# Designing a minibinder against a bacterial GrpB family protein

The target is a bacterial protein of the GrpB family, with the sequence: MTETVTIIPHQMRWADEFEAIAERLRAALGSLALRIDHIGSTSVPGLAAKDVIDVQITVEELDENVPQSLSDAGFVLKPFNRDHLPPGFDDVGEQWRKFFFREQEGERRAHIHVRRVGAANQRYALLFRDYLRAYPASAAAYGELKRRLAAGLADPDSYPDVKDPAVDLIYLAAEQWAEQTGWQPGA

The starting design is a 65-residue minibinder: NILKSFFGSDDEDDFKEIMKADPPIGYALLKLMKQSDKFSEEDKKKIKEAIKTALQLAKLLIKNQ

The two are predicted to dock like this:
Amino acid sequence: MTETVTIIPHQMRWADEFEAIAERLRAALGSLALRIDHIGSTSVPGLAAKDVIDVQITVEELDENVPQSLSDAGFVLKPFNRDHLPPGFDDVGEQWRKFFFREQEGERRAHIHVRRVGAANQRYALLFRDYLRAYPASAAAYGELKRRLAAGLADPDSYPDVKDPAVDLIYLAAEQWAEQTGWQPGA
Amino acid sequence: NILKSFFGSDDEDDFKEIMKADPPIGYALLKLMKQSDKFSEEDKKKIKEAIKTALQLAKLLIKNQ
């Protein structure tokens, strides 16, 4: 299903919208949610993005009680159970597995990613966010790149194909920054 | 060649500097350029601007190091 890709300037409301979503997620999951983070482009001040709140829920294990609890609370499970593999990574083990949910019916549009603590994809999302938060000029340039890519597409279904290399570009720099600064995903 | 399709001589020199300084970032830029085959002829001017923006982003990323 094709959706129009519209990149809008950073919205101050996105932080509050995340917090409202996180409150409902924490109520649904209780202690199963080790942490709930605002991730993706809407989590970075000054970064233009699609108007979709990206959320990461970190869990101890990707077992069935997590998606069951979210589904019972009215969140909608989607069949996307793996992440894009960045350059330099092997697709071995469970490092890139996830559960993916959409928002409750009629609620604020959100992409909700459930990832295992310590997995490569869990670290990836936090590093991407923290790098761009640390470098506002790079974040602004990335937002403009996304806007121009979205505006130039003949077929909106091609957006992920061009966005993924742009995300890889950022991530490669973020990994070097993490090595240089001793960045860690936090407690 | 693909570089001349998107860049003037100054931008091509910038790309070569990026490739020397950080080959993985340079290869990510090449991958983005190769994806341009998905774009219409009418939209190729806009894509050329997007690729120039990606070049400037890569320069910033290396400068942050």
């Amino acid at each position: 299903m094709t959706e129009t890709v519209t990149i809008i300037p950073h919205q101050m409301r996105w932080a509050d919208e995340f917090e409202a979503i996180a409150e409902r997620l924490r109520a649904a999951l209780g202690s199963l949610a080790l942490r709930i983070d605002h991730i993706g482009s809407t989590s970075v001040p000054g970064l233009a993005a699609k108007d979709v709140i990206d959320v990461q829920i970190t869990v101890e294990e990707l077992d069935e009680n997590v998606p069951q609890s979210l589904s019972d609370a009215g969140f909608v499970l989607k069949p996307f159970n793996r992440d894009h593999l960045p350059p330099g990574f092997d697709d071995v083990g469970e490092q890139w597995r996830k559960f993916f949910f959409r928002e409750q019916e009629g609620e604020r549009r959100a992409h909700i990613h459930v990832r295992r603590v310590g997995a490569a994809n869990q670290r990836y999302a936090l590093l991407f966010r923290d790098y761009l938060r640390a470098y506002p000029a790079s974040a602004a340039a990335y937002g403009e790149l996304k806007r121009r890519l979205a505006a130039g597409l003949a077929d909106p279904d091609s957006y992920p194909d061009v966005k993924d290399p742009a995300v890889d570009l950022i991530y490669l720099a973020a990994e070097q920054w993490a090595e240089q600064t001793g960045w860690q995903p936090g407690a | 060649n693909i570089l001349k399709s998107f860049f003037g001589s100054d931008d091509e020199d910038d790309f070569k500097e990026i490739m020397k300084a950080d080959p993985p970032i340079g290869y990510a830029l090449l991958k983005l350029m190769k994806q341009s085959d998905k774009f219409s002829e009418e939209d190729k001017k806009k894509i050329k601007e997007a690729i120039k923006t990606a070049l400037q982003l890569a320069k910033l990323l290396i400068k942050n190091q």

The site is a largely helical surface between target residues Y131 and Q180, including a loop at L153 to D155. The binder meets it mainly with its third and fourth helices. All structures and outcomes here are model predictions, and experiments might show otherwise. Each round makes replacements in the template, the best design so far, and is judged against it. Replacements always name binder residues.

## The rim around G152 and neighbouring surfaces

The first round makes Q35K+D43E+K46R. Binder Q35 rests on target V162, while D43 and K46 lie against target G152. The predicted effect is favorable for binding, and this becomes the template. E43 and R46 hydrogen-bond to the target backbone at A154 and G152, respectively, while K35 only grazes the surface. Longer side chains probably reach the exposed backbone more easily, though no replacement is tested alone.

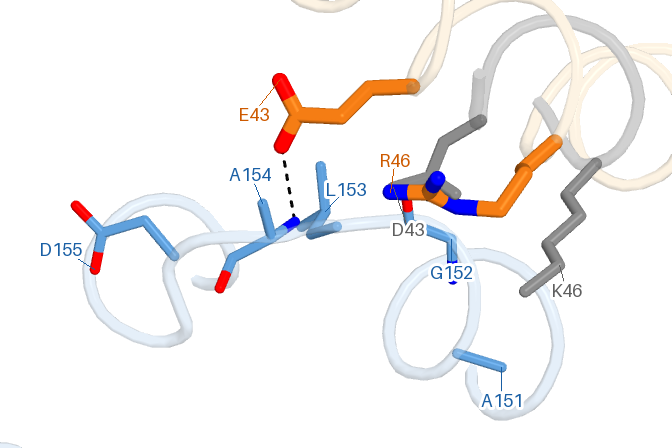
D43E and K46R beside target G152 and A154, with old side chains gray, new ones orange and target residues blue. Only one of the repeated predictions is pictured each time, with dashes for its possible hydrogen bonds; the text counts only contacts that most of the models share.

P24W+E43Y replaces a proline touching target L172 and the glutamate bonded to A154. Following it, the complex is predicted to be far less stable. W24 finds target Y131, Y135 and W177, but Y43 has no lasting contact and binder R46 loses its hydrogen bond. The new aromatic packing apparently cannot compensate for a loosened rim.

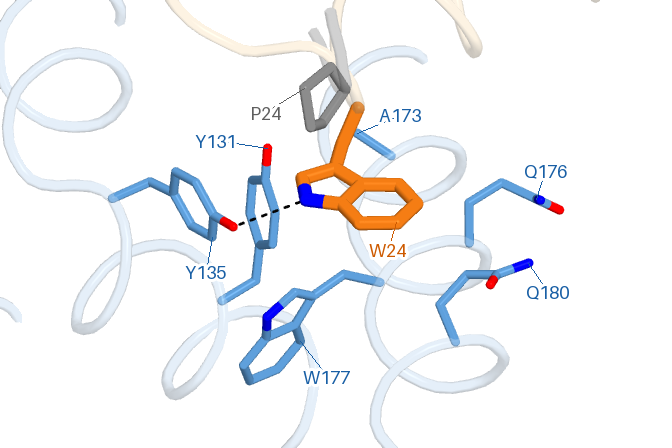
P24W near target Y131, Y135 and W177, with the old binder overlaid on the new pose.

K35L+S36Y changes two residues that only brush the target around V162. For this pair, predicted binding is lower. L35 settles on target V162 and P165, but Y36 finds no partner, and binder K31 leaves P165. The bulky tyrosine may disturb its neighbours while contributing nothing.

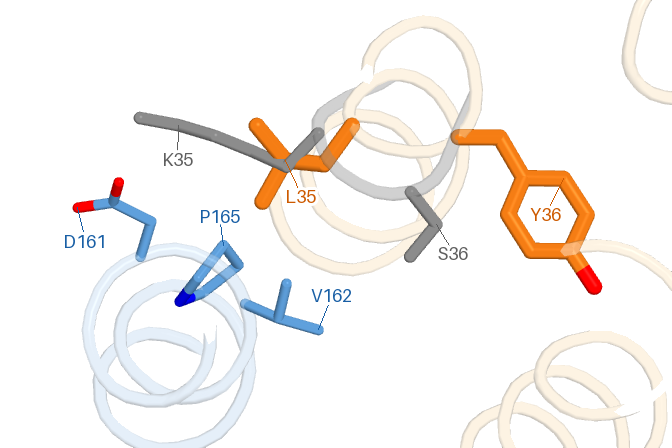
K35L and S36Y near target D161, V162 and P165.

S36Q+E43D alters the same peripheral serine and shortens the glutamate at target A154. Here, predicted binding deteriorates sharply. Q36 makes no stable contact, D43 falls back onto target G152, and both backbone hydrogen bonds disappear. Aspartate keeps the charge, so reach may be what matters.

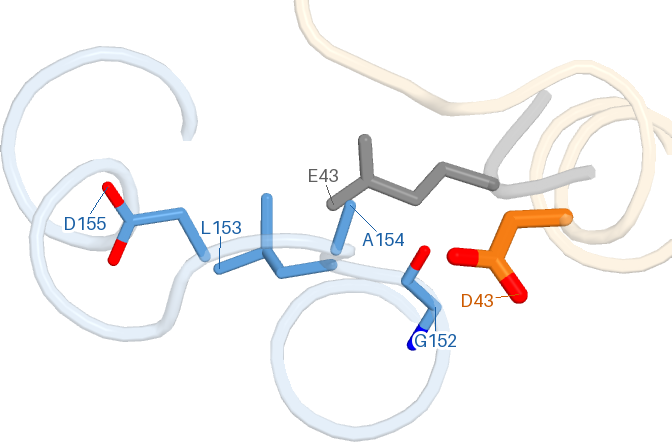
E43D beside target G152 and A154.

In A50H+T53V+Q65M, binder A50 sits on target R148 and L149, T53 touches E144 and L145 and hydrogen-bonds to R148, and Q65 skims Q176 and Q180. Relative to the template, the modelled change seems to strongly disfavor complex formation. The binder shifts, H50 lands on target P165, V53 keeps only L145, and M65 is unengaged. Crowding at 50 and the lost hydroxyl at 53 are both plausible causes.

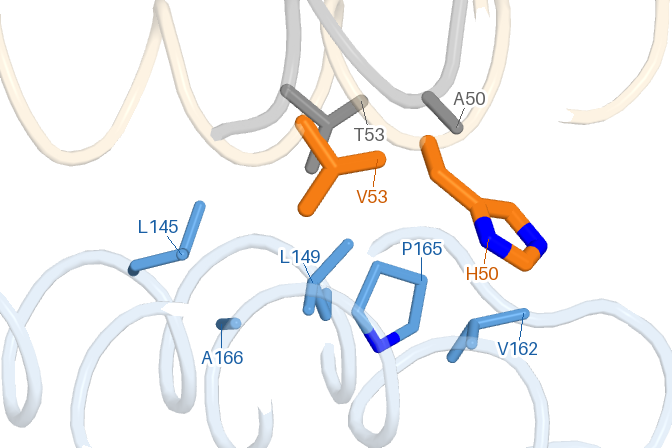
A50H and T53V near target L145, L149 and P165, with the old binder overlaid on the new pose.

K35M+R46H+I47L changes the loosely placed lysine and two residues at target G152, one hydrogen-bonded and one packed against it. It produces roughly equivalent predicted binding, so the template stays. M35 touches target D161, H46 rests on G152 without the hydrogen bond, and L47 grazes L149. Arginine at 46 thus appears dispensable in this combination.

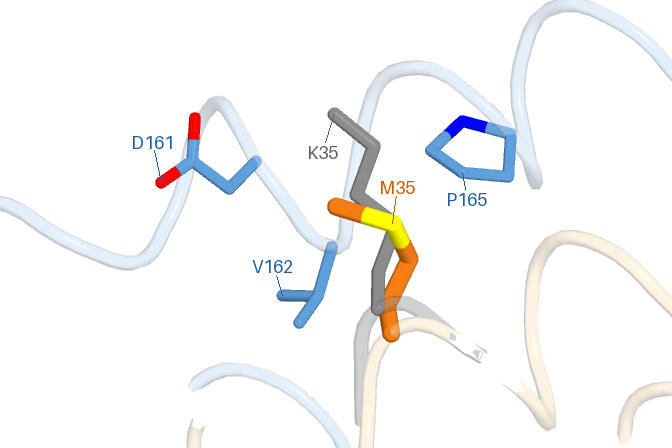
K35M near target D161, V162 and P165.

## The surface around L169 and its flanks

I25Y+A28L enlarges an isoleucine that skims target L169, L172 and A173, and an alanine lying on L169. The predicted effect is favorable, and both replacements enter the template. Y25 covers all three residues and hydrogen-bonds to target Q176, while L28 spans D168 and L169. Binder K35 also gains a salt bridge to D161. The larger side chains probably bury a hydrophobic patch that was underfilled.

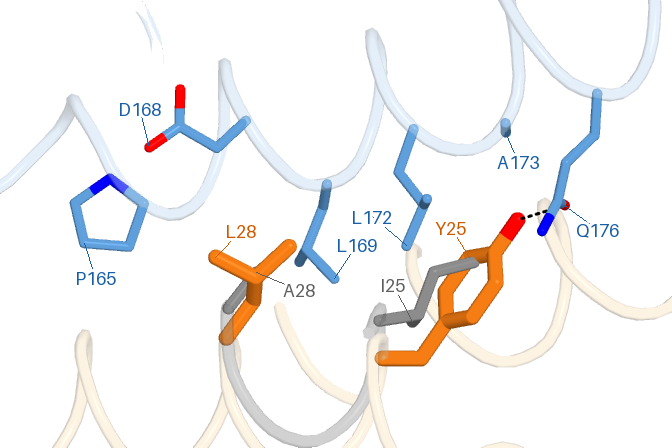
I25Y and A28L against target D168, L169, L172, A173 and Q176.

Y25Q+L28M+A58S replaces both new residues and another alanine on target L169. Afterwards, the modelled complex is much less stable. M28 reaches further, to target P87 and L172, but Q25 retains only L169 and S58 hardly meets it. Polar side chains likely make poor cover for this patch.

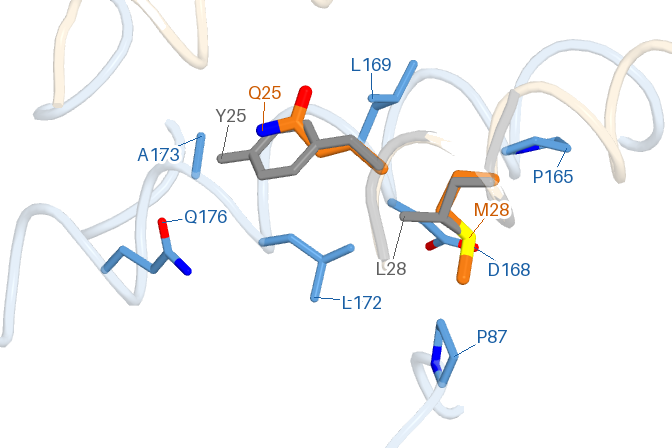
Y25Q and L28M near target P87, L169, L172 and Q176.

K35M+S36A+L61A removes the lysine paired with target D161, the peripheral serine, and a leucine nestled among Y131, L169, I170 and A173. Predicted binding is far lower. None of the new residues holds a contact. Since an earlier combination tolerated M35, the missing leucine is the likeliest cause.

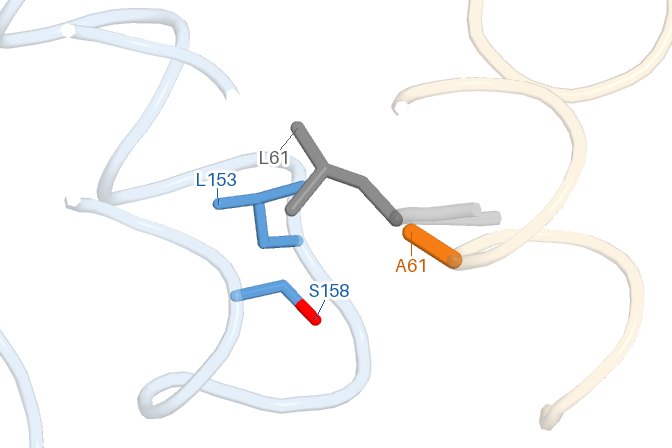
L61A with target L153 and S158, the old binder overlaid on the new pose.

L29R+L60W replaces leucines that touch target L169 and A137, respectively. In the prediction, binding deteriorates severely. No reliable pose emerges, so contacts cannot explain the result, although a charge beside L169 or excess bulk at A137 could be responsible.

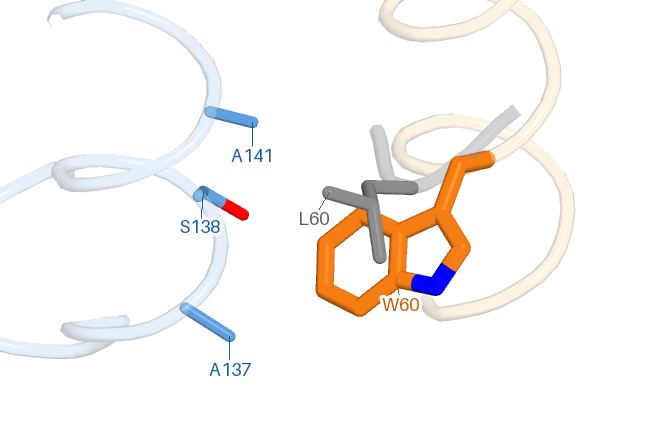
L60W near target A137, S138 and A141.

L29V+A58V changes two residues that both contact target L169. Relative to the template, it is predicted to strongly disfavor complex formation. Neither valine stays in contact, and binder L32 and K35 leave P165. Hydrophobicity alone seems insufficient, perhaps because valine's branched shape fits poorly or weakens the helices.

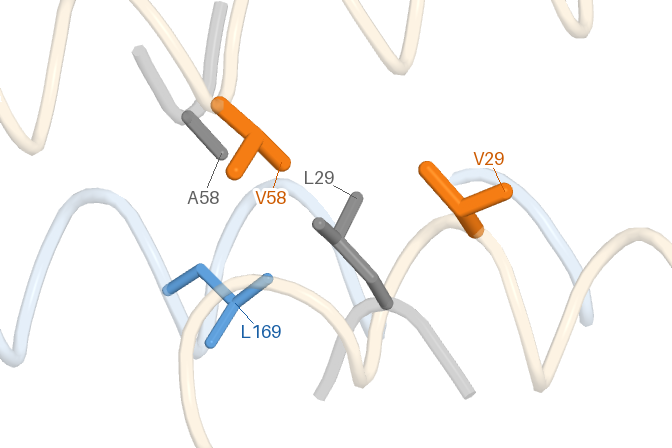
L29V and A58V around target L169.

E49W+A54F replaces a glutamate salt-bridged to target R148 and an alanine on L145. It produces much looser predicted binding. W49 lies on R148 without the charge pairing, and F54 spreads across target L145, P165, A166 and L169, while binder Y25 loses A173 and Q176. The phenylalanine may wedge the surfaces apart.

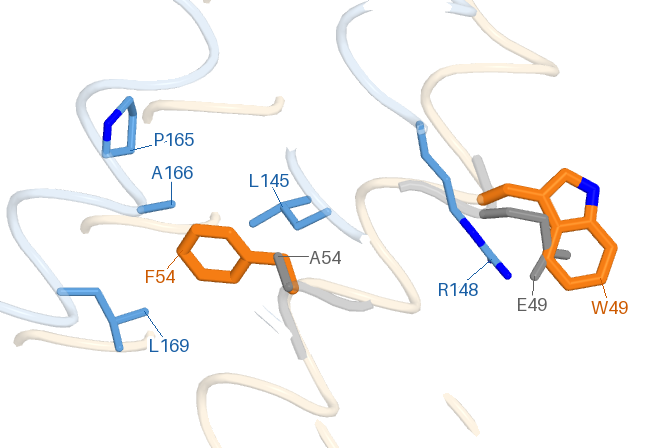
E49W and A54F near target L145, R148, P165 and L169.

## The L153 loop and the helical faces

F39K+I47L changes a loop phenylalanine touching target L153, S158 and V162, and an isoleucine on G152 and L153. The predicted effect is favorable, and the pair is carried forward. K39 keeps only L153, while L47 adds L149 to the isoleucine's contacts. Leucine may fit this surface better, but it also appeared in an earlier neutral combination, so the credit cannot be assigned.

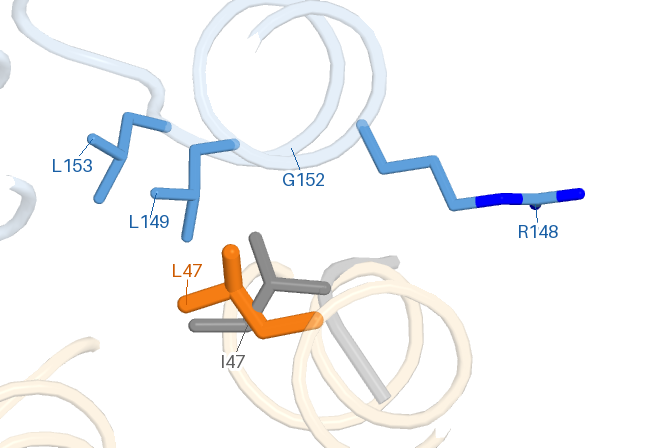
I47L against target L149, G152 and L153.

K35L+Q65K removes the lysine's salt bridge to target D161 and the terminal glutamine's hydrogen bond to Q176. The modelled complex is about equally stable, and the template is retained. L35 touches P165, K65 is nearly detached, and binder K39 gains a hydrogen bond to S158. The lost polar interactions are probably minor or easily offset.

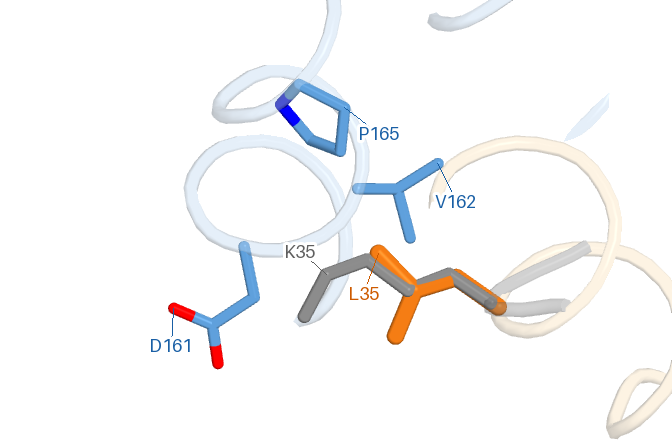
K35L near target D161, V162 and P165.

K31Q+K39F replaces lysines resting on target P165 and L153. For this pair, predicted binding is much lower. The binder has no dependable placement, leaving no contacts to interpret. Earlier templates accommodated F39, which points to Q31 or to a poor match between F39 and the newer L47.

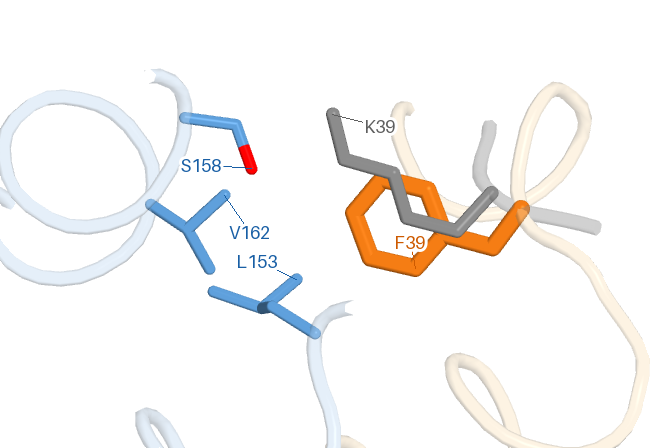
K39F near target L153, S158 and V162, with the variant overlaid on the earlier design's pose.

L32M+A50L changes a leucine on target V162 and P165 and the alanine on R148 and L149. Predicted binding deteriorates markedly. M32 keeps only P165, L50 touches L145 and L149, and binder Y25 loses A173 and Q176. As with histidine, extra volume at 50 may prevent close approach.

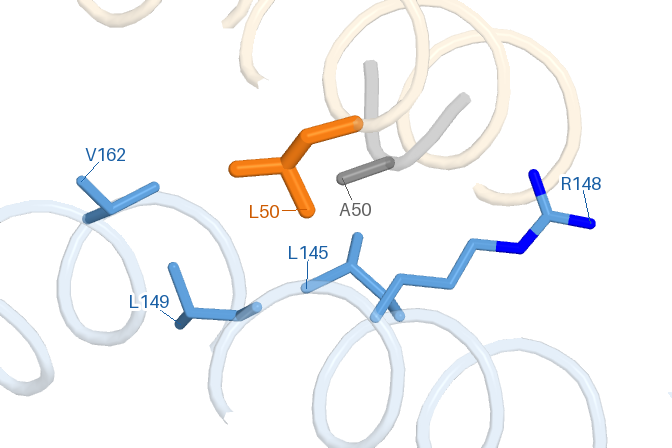
A50L near target L145, R148 and L149.

Y25I+K52Q replaces the tyrosine spanning target L169 to Q176 and a lysine with no stable target contact. The model suggests that this disfavors complex formation. I25 touches only L169, and Q52 remains unengaged. The loss therefore probably reflects the tyrosine's broad ring and hydrogen bond.

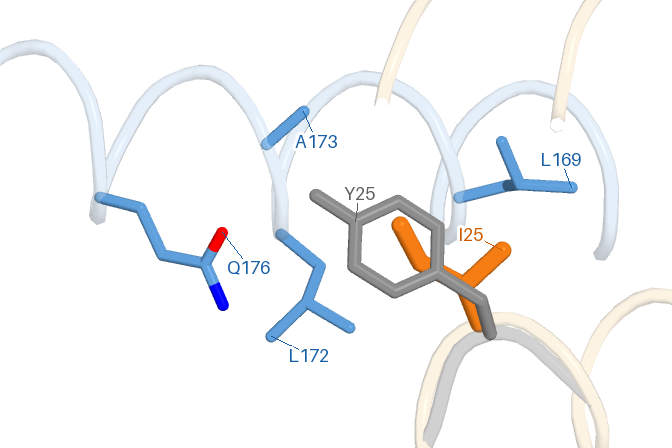
Y25I near target L169, L172, A173 and Q176.

L57F+L61F enlarges two enclosed leucines: L57 meets target S138, A141, Y142, L169 and I170, and L61 meets Y131, L169, I170 and A173. It produces far looser predicted binding. Without a credible pose the cause is uncertain, but rigid rings may overfill this space.

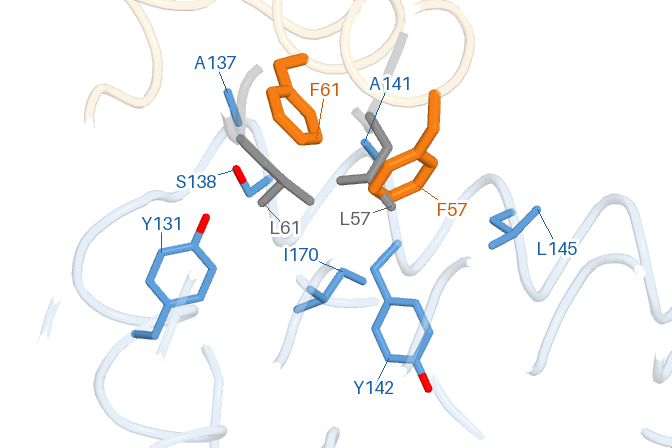
L57F and L61F near target Y131, A141, Y142 and I170.

## The interface as a whole

The best design carries I25Y+A28L+Q35K+F39K+D43E+K46R+I47L. It is predicted to bind far better than the start, with a confidently modelled interface, and its sequence is: NILKSFFGSDDEDDFKEIMKADPPYGYLLLKLMKKSDKKSEEEKKRLKEAIKTALQLAKLLIKNQ

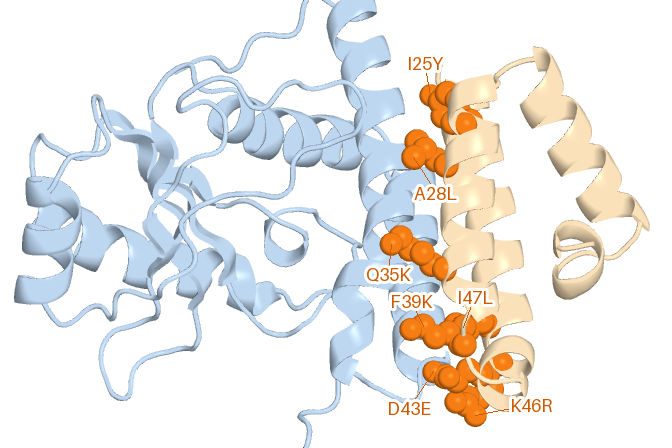
The final complex, with the target pale blue, the binder pale orange and side chains that differ from the start as orange spheres.

Because every round combines replacements, preferences at single positions remain inferences. The predictions favor well-fitted hydrophobic cover around target L169: binder Y25, which also bonds to Q176, with leucines at 28, 29, 57 and 61. They favor keeping L32 and L60, small alanines at 50, 54 and 58, and T53 for its hydrogen bond to target R148.

At the rim, they favor E43 reaching the target backbone at A154, and K39 together with L47 beside L153. Binder positions 35, 46 and 65 appear more tolerant. The changes to avoid are added bulk where the helices already meet closely, polar residues facing L169, and trimming L61 or shortening E43. Extra contacts at one position do not improve predicted binding in these rounds when they come with the loss of such anchors.